Biochemist: The surface to be covered is a patch of helices and adjoining loops on RecX, a regulatory protein from Bacillota.

The target sequence is MTPPRSALTYALTLLGRRDYSTFEIEEKLKGKGYPLEEISTAVGRLREWNYLDDKKYIRRQIDKYRTAHKSRTYIRQRLKLAGLEPILVDESLNRWYSPTQEREVIRYWWEKCFNAQTAAPEKKLIMRWARRLYAAGFPGEEIRPYLNNDQES

The starting minibinder, 88 residues long, is GMTPAEMRAEADRLLEAFKRVKNKEDAEVALRATNRLDRQLDAVPPGDISEADRRSLERSIHELKRKFIIFLRRVYAAERRRRGRRGR

Predicted structure:
Amino acid sequence: MTPPRSALTYALTLLGRRDYSTFEIEEKLKGKGYPLEEISTAVGRLREWNYLDDKKYIRRQIDKYRTAHKSRTYIRQRLKLAGLEPILVDESLNRWYSPTQEREVIRYWWEKCFNAQTAAPEKKLIMRWARRLYAAGFPGEEIRPYLNNDQES
Amino acid sequence: GMTPAEMRAEADRLLEAFKRVKNKEDAEVALRATNRLDRQLDAVPPGDISEADRRSLERSIHELKRKFIIFLRRVYAAERRRRGRRGR
Repeated sequence: MTPPRSALTYALTLLGRRDYSTFEIEEKLKGKGYPLEEISTAVGRLREWNYLDDKKYIRRQIDKYRTAHKSRTYIRQRLKLAGLEPILVDESLNRWYSPTQEREVIRYWWEKCFNAQTAAPEKKLIMRWARRLYAAGFPGEEIRPYLNNDQES
Repeated sequence: GMTPAEMRAEADRLLEAFKRVKNKEDAEVALRATNRLDRQLDAVPPGDISEADRRSLERSIHELKRKFIIFLRRVYAAERRRRGRRGR
């Protein structure tokens, strides 16, 4: 039985649809049954062409999810699943999506939810908002000031 | 080094040049230029470029790389077809 295409061609098809980490490409190729030496050759070629670059992959994912107003915890979990080392992920988060920037994302959600109101929001609505943010992975210590009216926004 | 405006112009030039790429050699030349632009952007200090301009350039560079992926797939598919005909 003739293979339908080479590992390199299949990997190029994957990369044409979205970004992948090196680990994700390797796992896709292994799952298709390509020999390890063919996978290694294809990955090597993709690195030479700068189509695989895990450092840039991490930065693009952080930018994507930060723009979508996701928590740093959410991003960390997604990048772990993509096979990226936690130390590298944390270094990149601290540089490109700092805790200070995450506080501004929490404020964005507050303003989106309540800023169009003419009156102060009811406590029950603030509690519902806080539960949603906590479930989304935002740190409780950064949510708490909104519950205690320590920050009026 | 290049200014953000010069980088924007180079990205636009490479997008136009891609439309005329007809062979692997031309694609490799354009890819090397795209990689040089990417490295130049990485070297720009945060204060010397707005975040919006950096993201716009990063998107353009990424799109260029994807265009070369599509082209390379077609080149490899055509080479396989030629080898298949000669081997029979």

How should I read the comparisons?

Structural biologist: Every structure and binding effect here is computed rather than measured. Each step is compared with the working design, the best variant so far.

Biochemist: What do D38A and D42K do in binder helix 2?

Structural biologist: They are expected to hurt. Two negative charges go and a positive one arrives, but neither this variant nor the start can be placed reliably on RecX, so contacts offer no explanation.

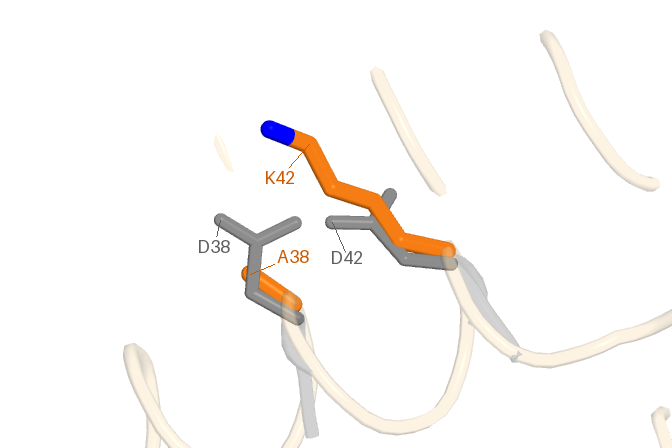
Binder edits D38A and D42K, with the old binder overlaid on the new pose; close-ups show old side chains gray, new ones orange and target residues blue, though none is near enough here. In every panel, a dashed line is a polar contact in that particular model; a bond that most other predictions lack is treated as absent in the text.

Biochemist: And L15F in binder helix 1, with K65S in helix 3?

Structural biologist: The calculation disfavors the pair. One hydrophobic side chain grows and a lysine becomes a small polar residue, but with the binding geometry unresolved, neither can be singled out.

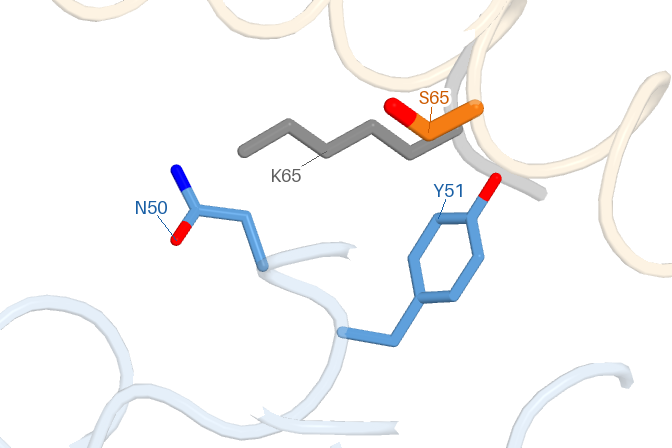
Binder edit K65S beside target N50 and Y51.

Biochemist: What about N35L in helix 2 and H62W in helix 3?

Structural biologist: Together they are predicted to be deleterious. Both make polar positions more hydrophobic, and the binder's placement stays uncertain.

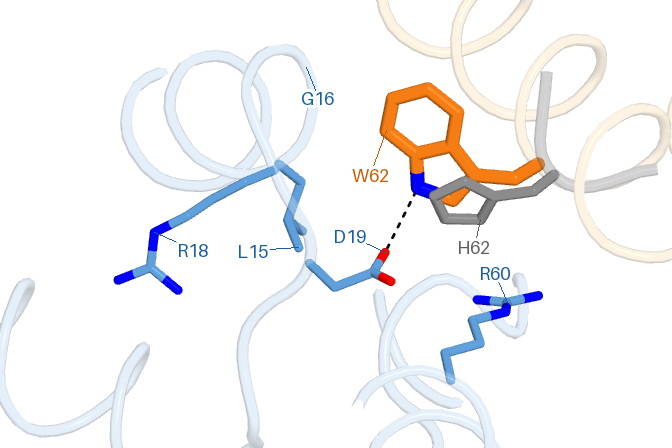
Binder edit H62W with target L15, G16, R18, D19 and R60.

Biochemist: Suppose the only edit is N35W?

Structural biologist: That is also expected to hurt. A bulky ring replaces a small amide, with no dependable interface to show why that matters.

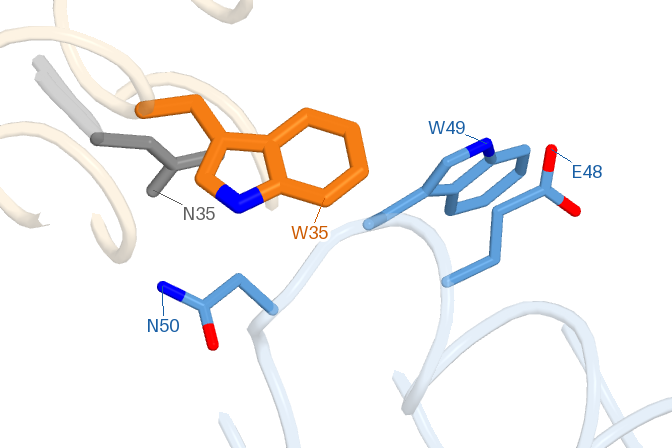
Binder edit N35W near target E48, W49 and N50.

Biochemist: How does E58W fare in helix 3?

Structural biologist: It is disfavored by the calculation, so the start remains the working design. Trading this acid for an aromatic leaves the docking unsettled.

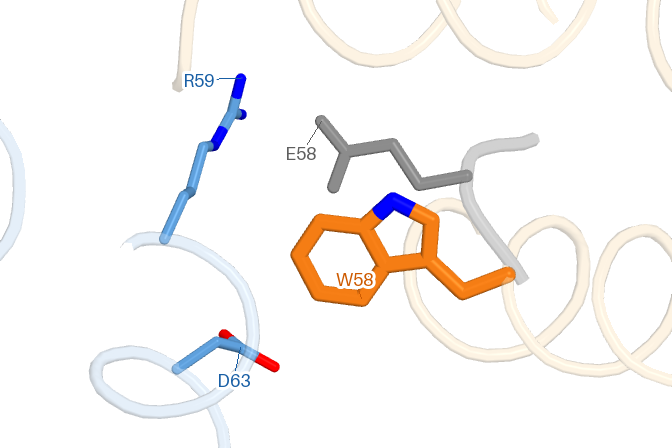
Binder edit E58W with target R59 and D63.

Biochemist: And R80E, farther along helix 3?

Structural biologist: It is predicted to be strongly beneficial and enters the working design. The binder now has a well-defined position, with E80 resting against target S6 and hydrogen bonding to S6, its backbone and T9. This is where a target helix begins, next to R5, so a carboxylate plausibly suits the spot far better than another positive charge.

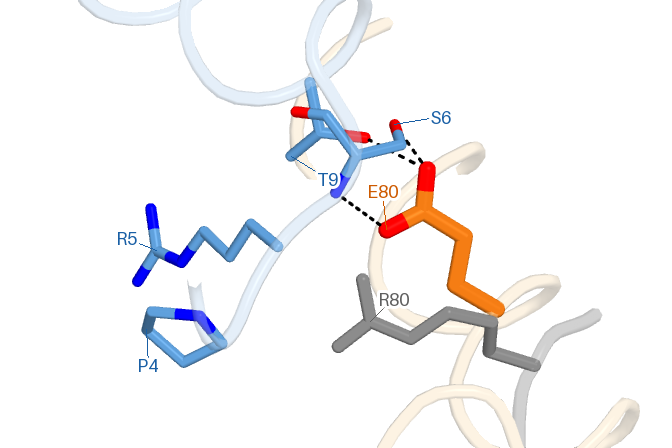
Binder edit R80E with target P4, R5, S6 and T9.

Biochemist: What does the same reversal do in helix 2, as R39E?

Structural biologist: It is predicted to be neutral and is not kept. Either side chain only grazes target N50, so its charge probably has little to act on.

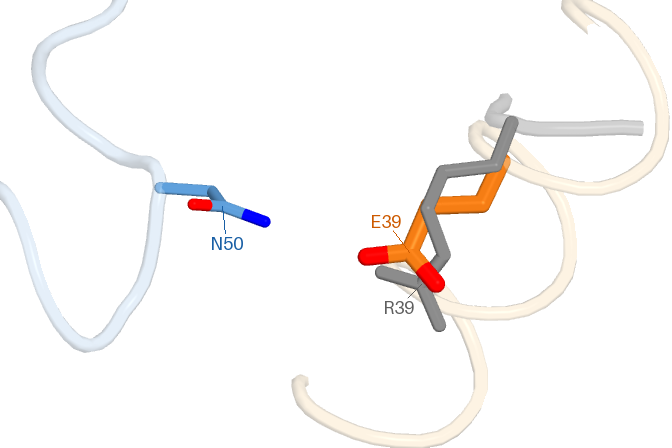
Binder edit R39E beside target N50.

Biochemist: This step combines D42E in helix 2 with R55N in helix 3. What follows?

Structural biologist: No real change is expected, and the working design stands. The longer acid preserves a salt bridge to target K56. Binder N55 gives up the arginine's bridge to target D63, but also escapes the like charges of target R59 and R66, so the effects may cancel.

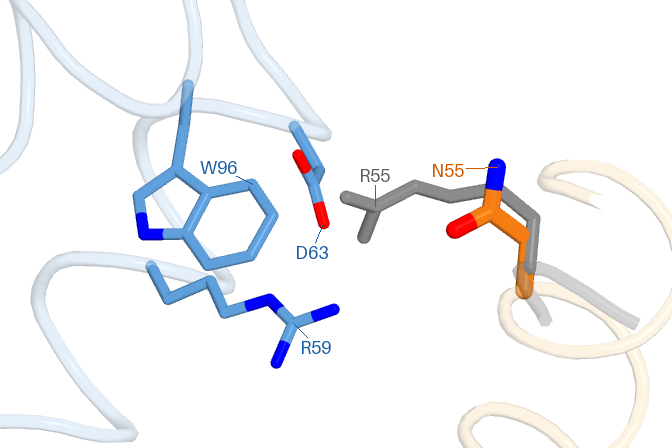
Binder edit R55N with target R59, D63 and W96.

Biochemist: What about A77K in helix 3?

Structural biologist: The calculation is indifferent, so alanine stays. Both residues merely brush target T9, and the lysine finds no charged partner.

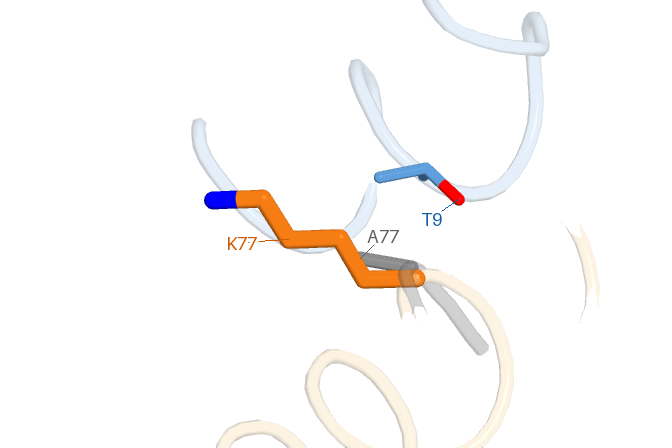
Binder edit A77K beside target T9.

Biochemist: And R85N, near the binder's C terminus?

Structural biologist: It is predicted to be neutral and is set aside. A salt bridge to target E38 disappears, and the asparagine makes no lasting contact. That bridge presumably contributes little, as is common for exposed ion pairs.

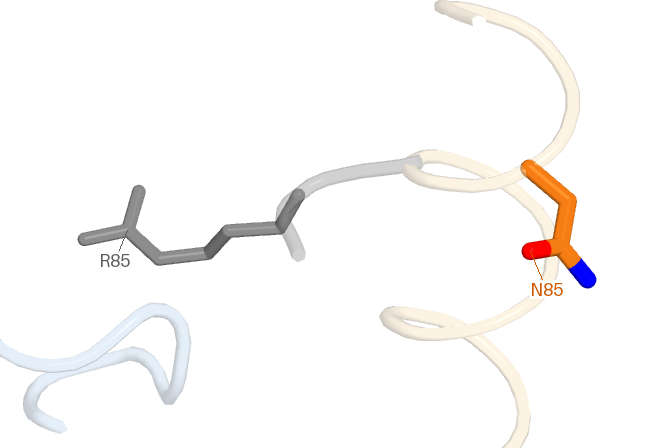
Binder edit R85N, with the old binder overlaid on the new pose and no target residue near enough to draw.

Biochemist: How do A77L and E80M behave together?

Structural biologist: They are expected to hurt and are dropped. Binder L77 now lies against target T9 and M80 against target R5, but the glutamate's hydrogen bonds are gone. That loss is the likelier cause, although this step cannot separate the edits.

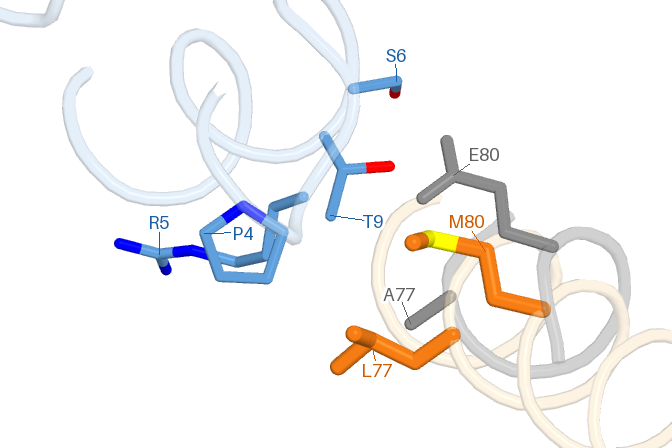
Binder edits A77L and E80M with target P4, R5, S6 and T9.

Biochemist: What happens when N35W is paired with I69W in helix 3?

Structural biologist: The calculation strongly disfavors them. Binder N35 hydrogen bonds to the backbone of target W49, and I69 nestles among target L12, L15 and Y51; with both replaced, no reliable arrangement survives. Tryptophan may be too large for either site.

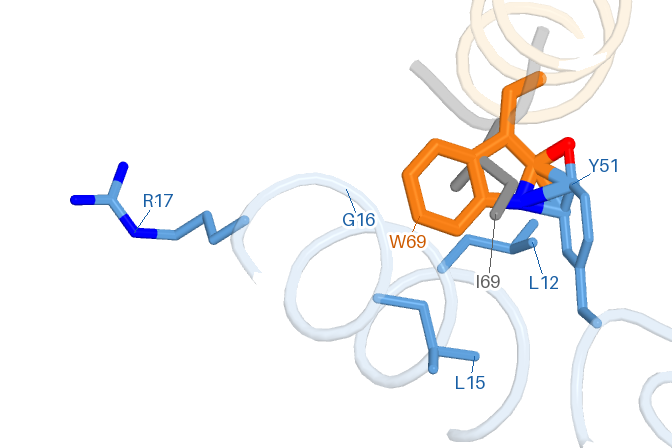
Binder edit I69W with target L12, L15, G16, R17 and Y51.

Biochemist: And L72M, one turn along helix 3?

Structural biologist: It is expected to help greatly and joins the working design. Leucine leans on target Y51, whereas methionine reaches target W49. Binder F68 also gains contact with W49, and binder H62 with Y51, while binder L31 leaves Y51. The flexible, unbranched side chain may let the helix settle better against these aromatics.

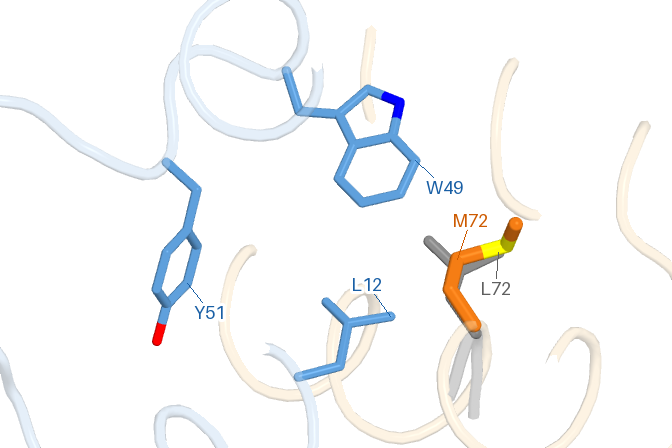
Binder edit L72M with target L12, W49 and Y51.

Biochemist: What about its neighbors, with F68D and R73A?

Structural biologist: The pair is predicted to be beneficial, and both are carried forward. Binder position 68 exchanges packing against target W49 for a hydrogen bond to Y51, whose hydroxyl suits a carboxylate. Binder A73 keeps contact with target L12 but loses T13, and binder L31 returns to Y51. The new bond or less positive charge facing a basic surface could be responsible; neither edit is isolated.

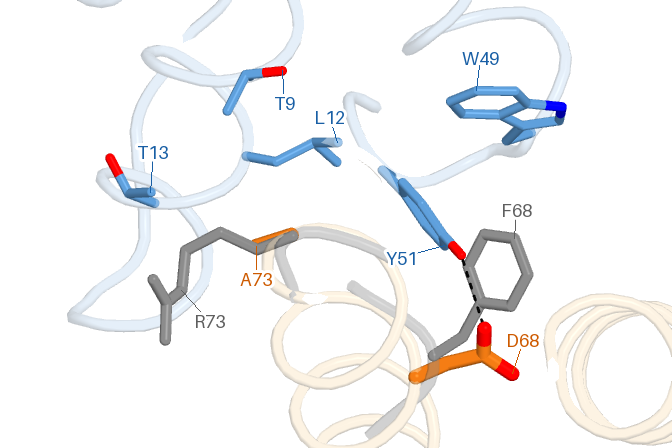
Binder edits F68D and R73A with target T9, L12, T13, W49 and Y51.

Biochemist: What does A77L do on its own?

Structural biologist: It is expected to make little difference and is not adopted. Leucine reaches target R5 and T9, which alanine scarcely does, yet the extra contact brings no predicted gain. This supports blaming E80M earlier, though the background has changed.

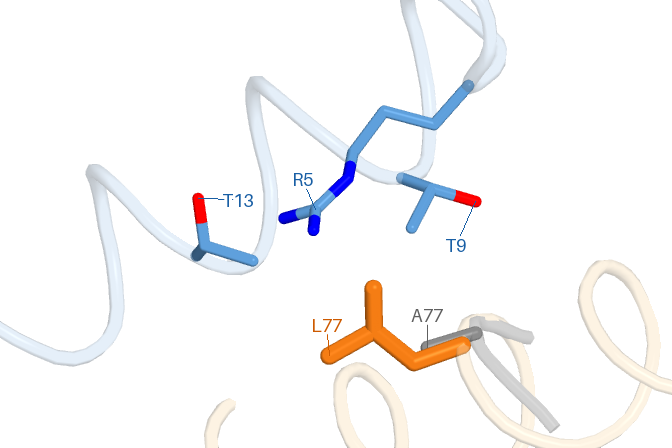
Binder edit A77L with target R5, T9 and T13.

Biochemist: And N35L with R66I, in binder helices 2 and 3?

Structural biologist: The prediction is neutral, leaving the working design unchanged. Binder L35 still touches target N50 but cannot hydrogen bond to the W49 backbone. Binder I66 only skims target L15 and G16, losing the arginine's bonds to the L15 and R17 backbones and its salt bridge to D19. The contacts don't explain why so much loss is tolerated.

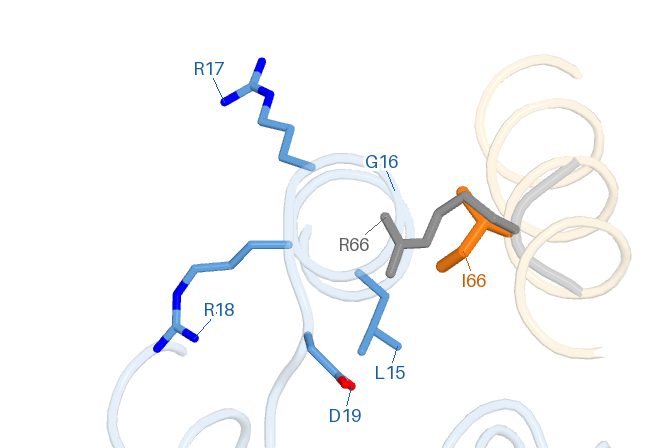
Binder edit R66I with target L15 through D19.

Biochemist: How about E58Q?

Structural biologist: The calculation neither favors nor disfavors it, so glutamate stays. Binder E58 forms a salt bridge with target R59 but sits near the acidic D63. Glutamine still touches R59, and probably sheds attraction and repulsion in similar measure.

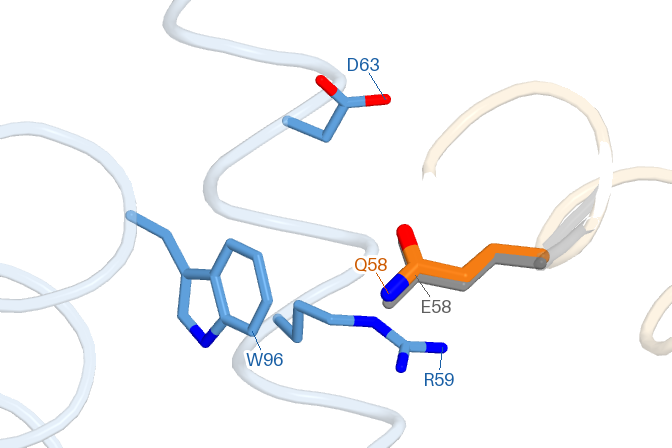
Binder edit E58Q with target R59, D63 and W96.

Biochemist: What about D42G with R66E?

Structural biologist: They are predicted to be deleterious and are not kept. Glycine loses the salt bridge to target K56 and may loosen helix 2, while binder E66 puts a negative charge beside target D19. Since isoleucine is tolerated there alongside N35L, repulsion or the glycine seems a likelier cause than simply losing arginine.

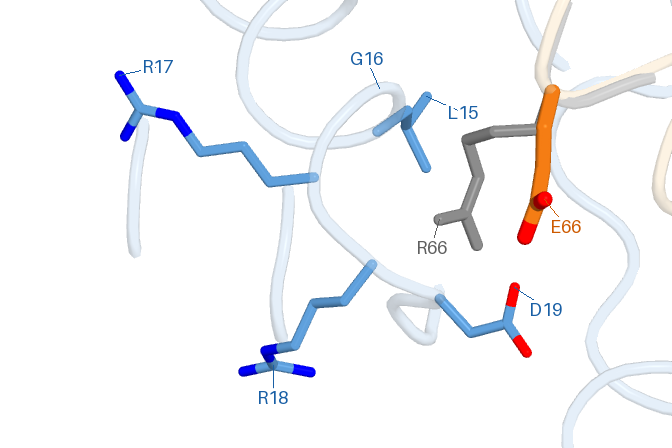
Binder edit R66E with target L15 through D19.

Biochemist: Which design comes out best overall?

Structural biologist: The one carrying F68D, L72M, R73A and R80E, which the calculation favors over the start by a wide margin.

Its sequence is GMTPAEMRAEADRLLEAFKRVKNKEDAEVALRATNRLDRQLDAVPPGDISEADRRSLERSIHELKRKDIIFMARVYAAEERRRGRRGR

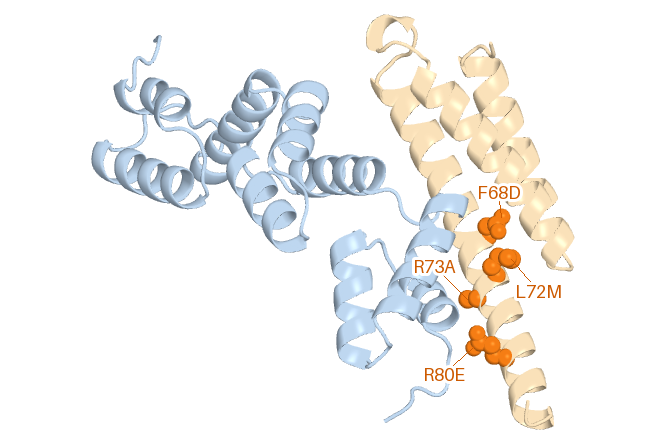
The whole final complex, target pale blue and binder pale orange, with side chains that differ from the start as orange spheres.

Biochemist: So what does this target want from a binder?

Structural biologist: The predictions favor a hydrophobic center with polar anchors around it. Binder L31, I69, A73 and Y76 cover target L8, L12, L15, W49 and Y51. Methionine is preferred to leucine at binder position 72, although its contact with W49 is not evident in the final complex. Aspartate at 68, bonding to target Y51, is favored jointly with the small A73.

The clearest anchor is binder E80, accepting hydrogen bonds from target S6 and T9. Elsewhere, binder acids D38 and D42 pair with target K56, and E58 with target R59, while binder H62 and R66 engage target D19. Some of these contacts appear dispensable, since glutamine at 58 is tolerated, as is isoleucine at 66 with N35L.

The predictions argue against arginine at binder position 80, probably methionine too, and against tryptophan at 35 or 58, at least in the starting design. From paired edits only, they also discourage tryptophan at 62 or 69, removing the acids at 38 and 42, and placing an acid at 66, beside target D19.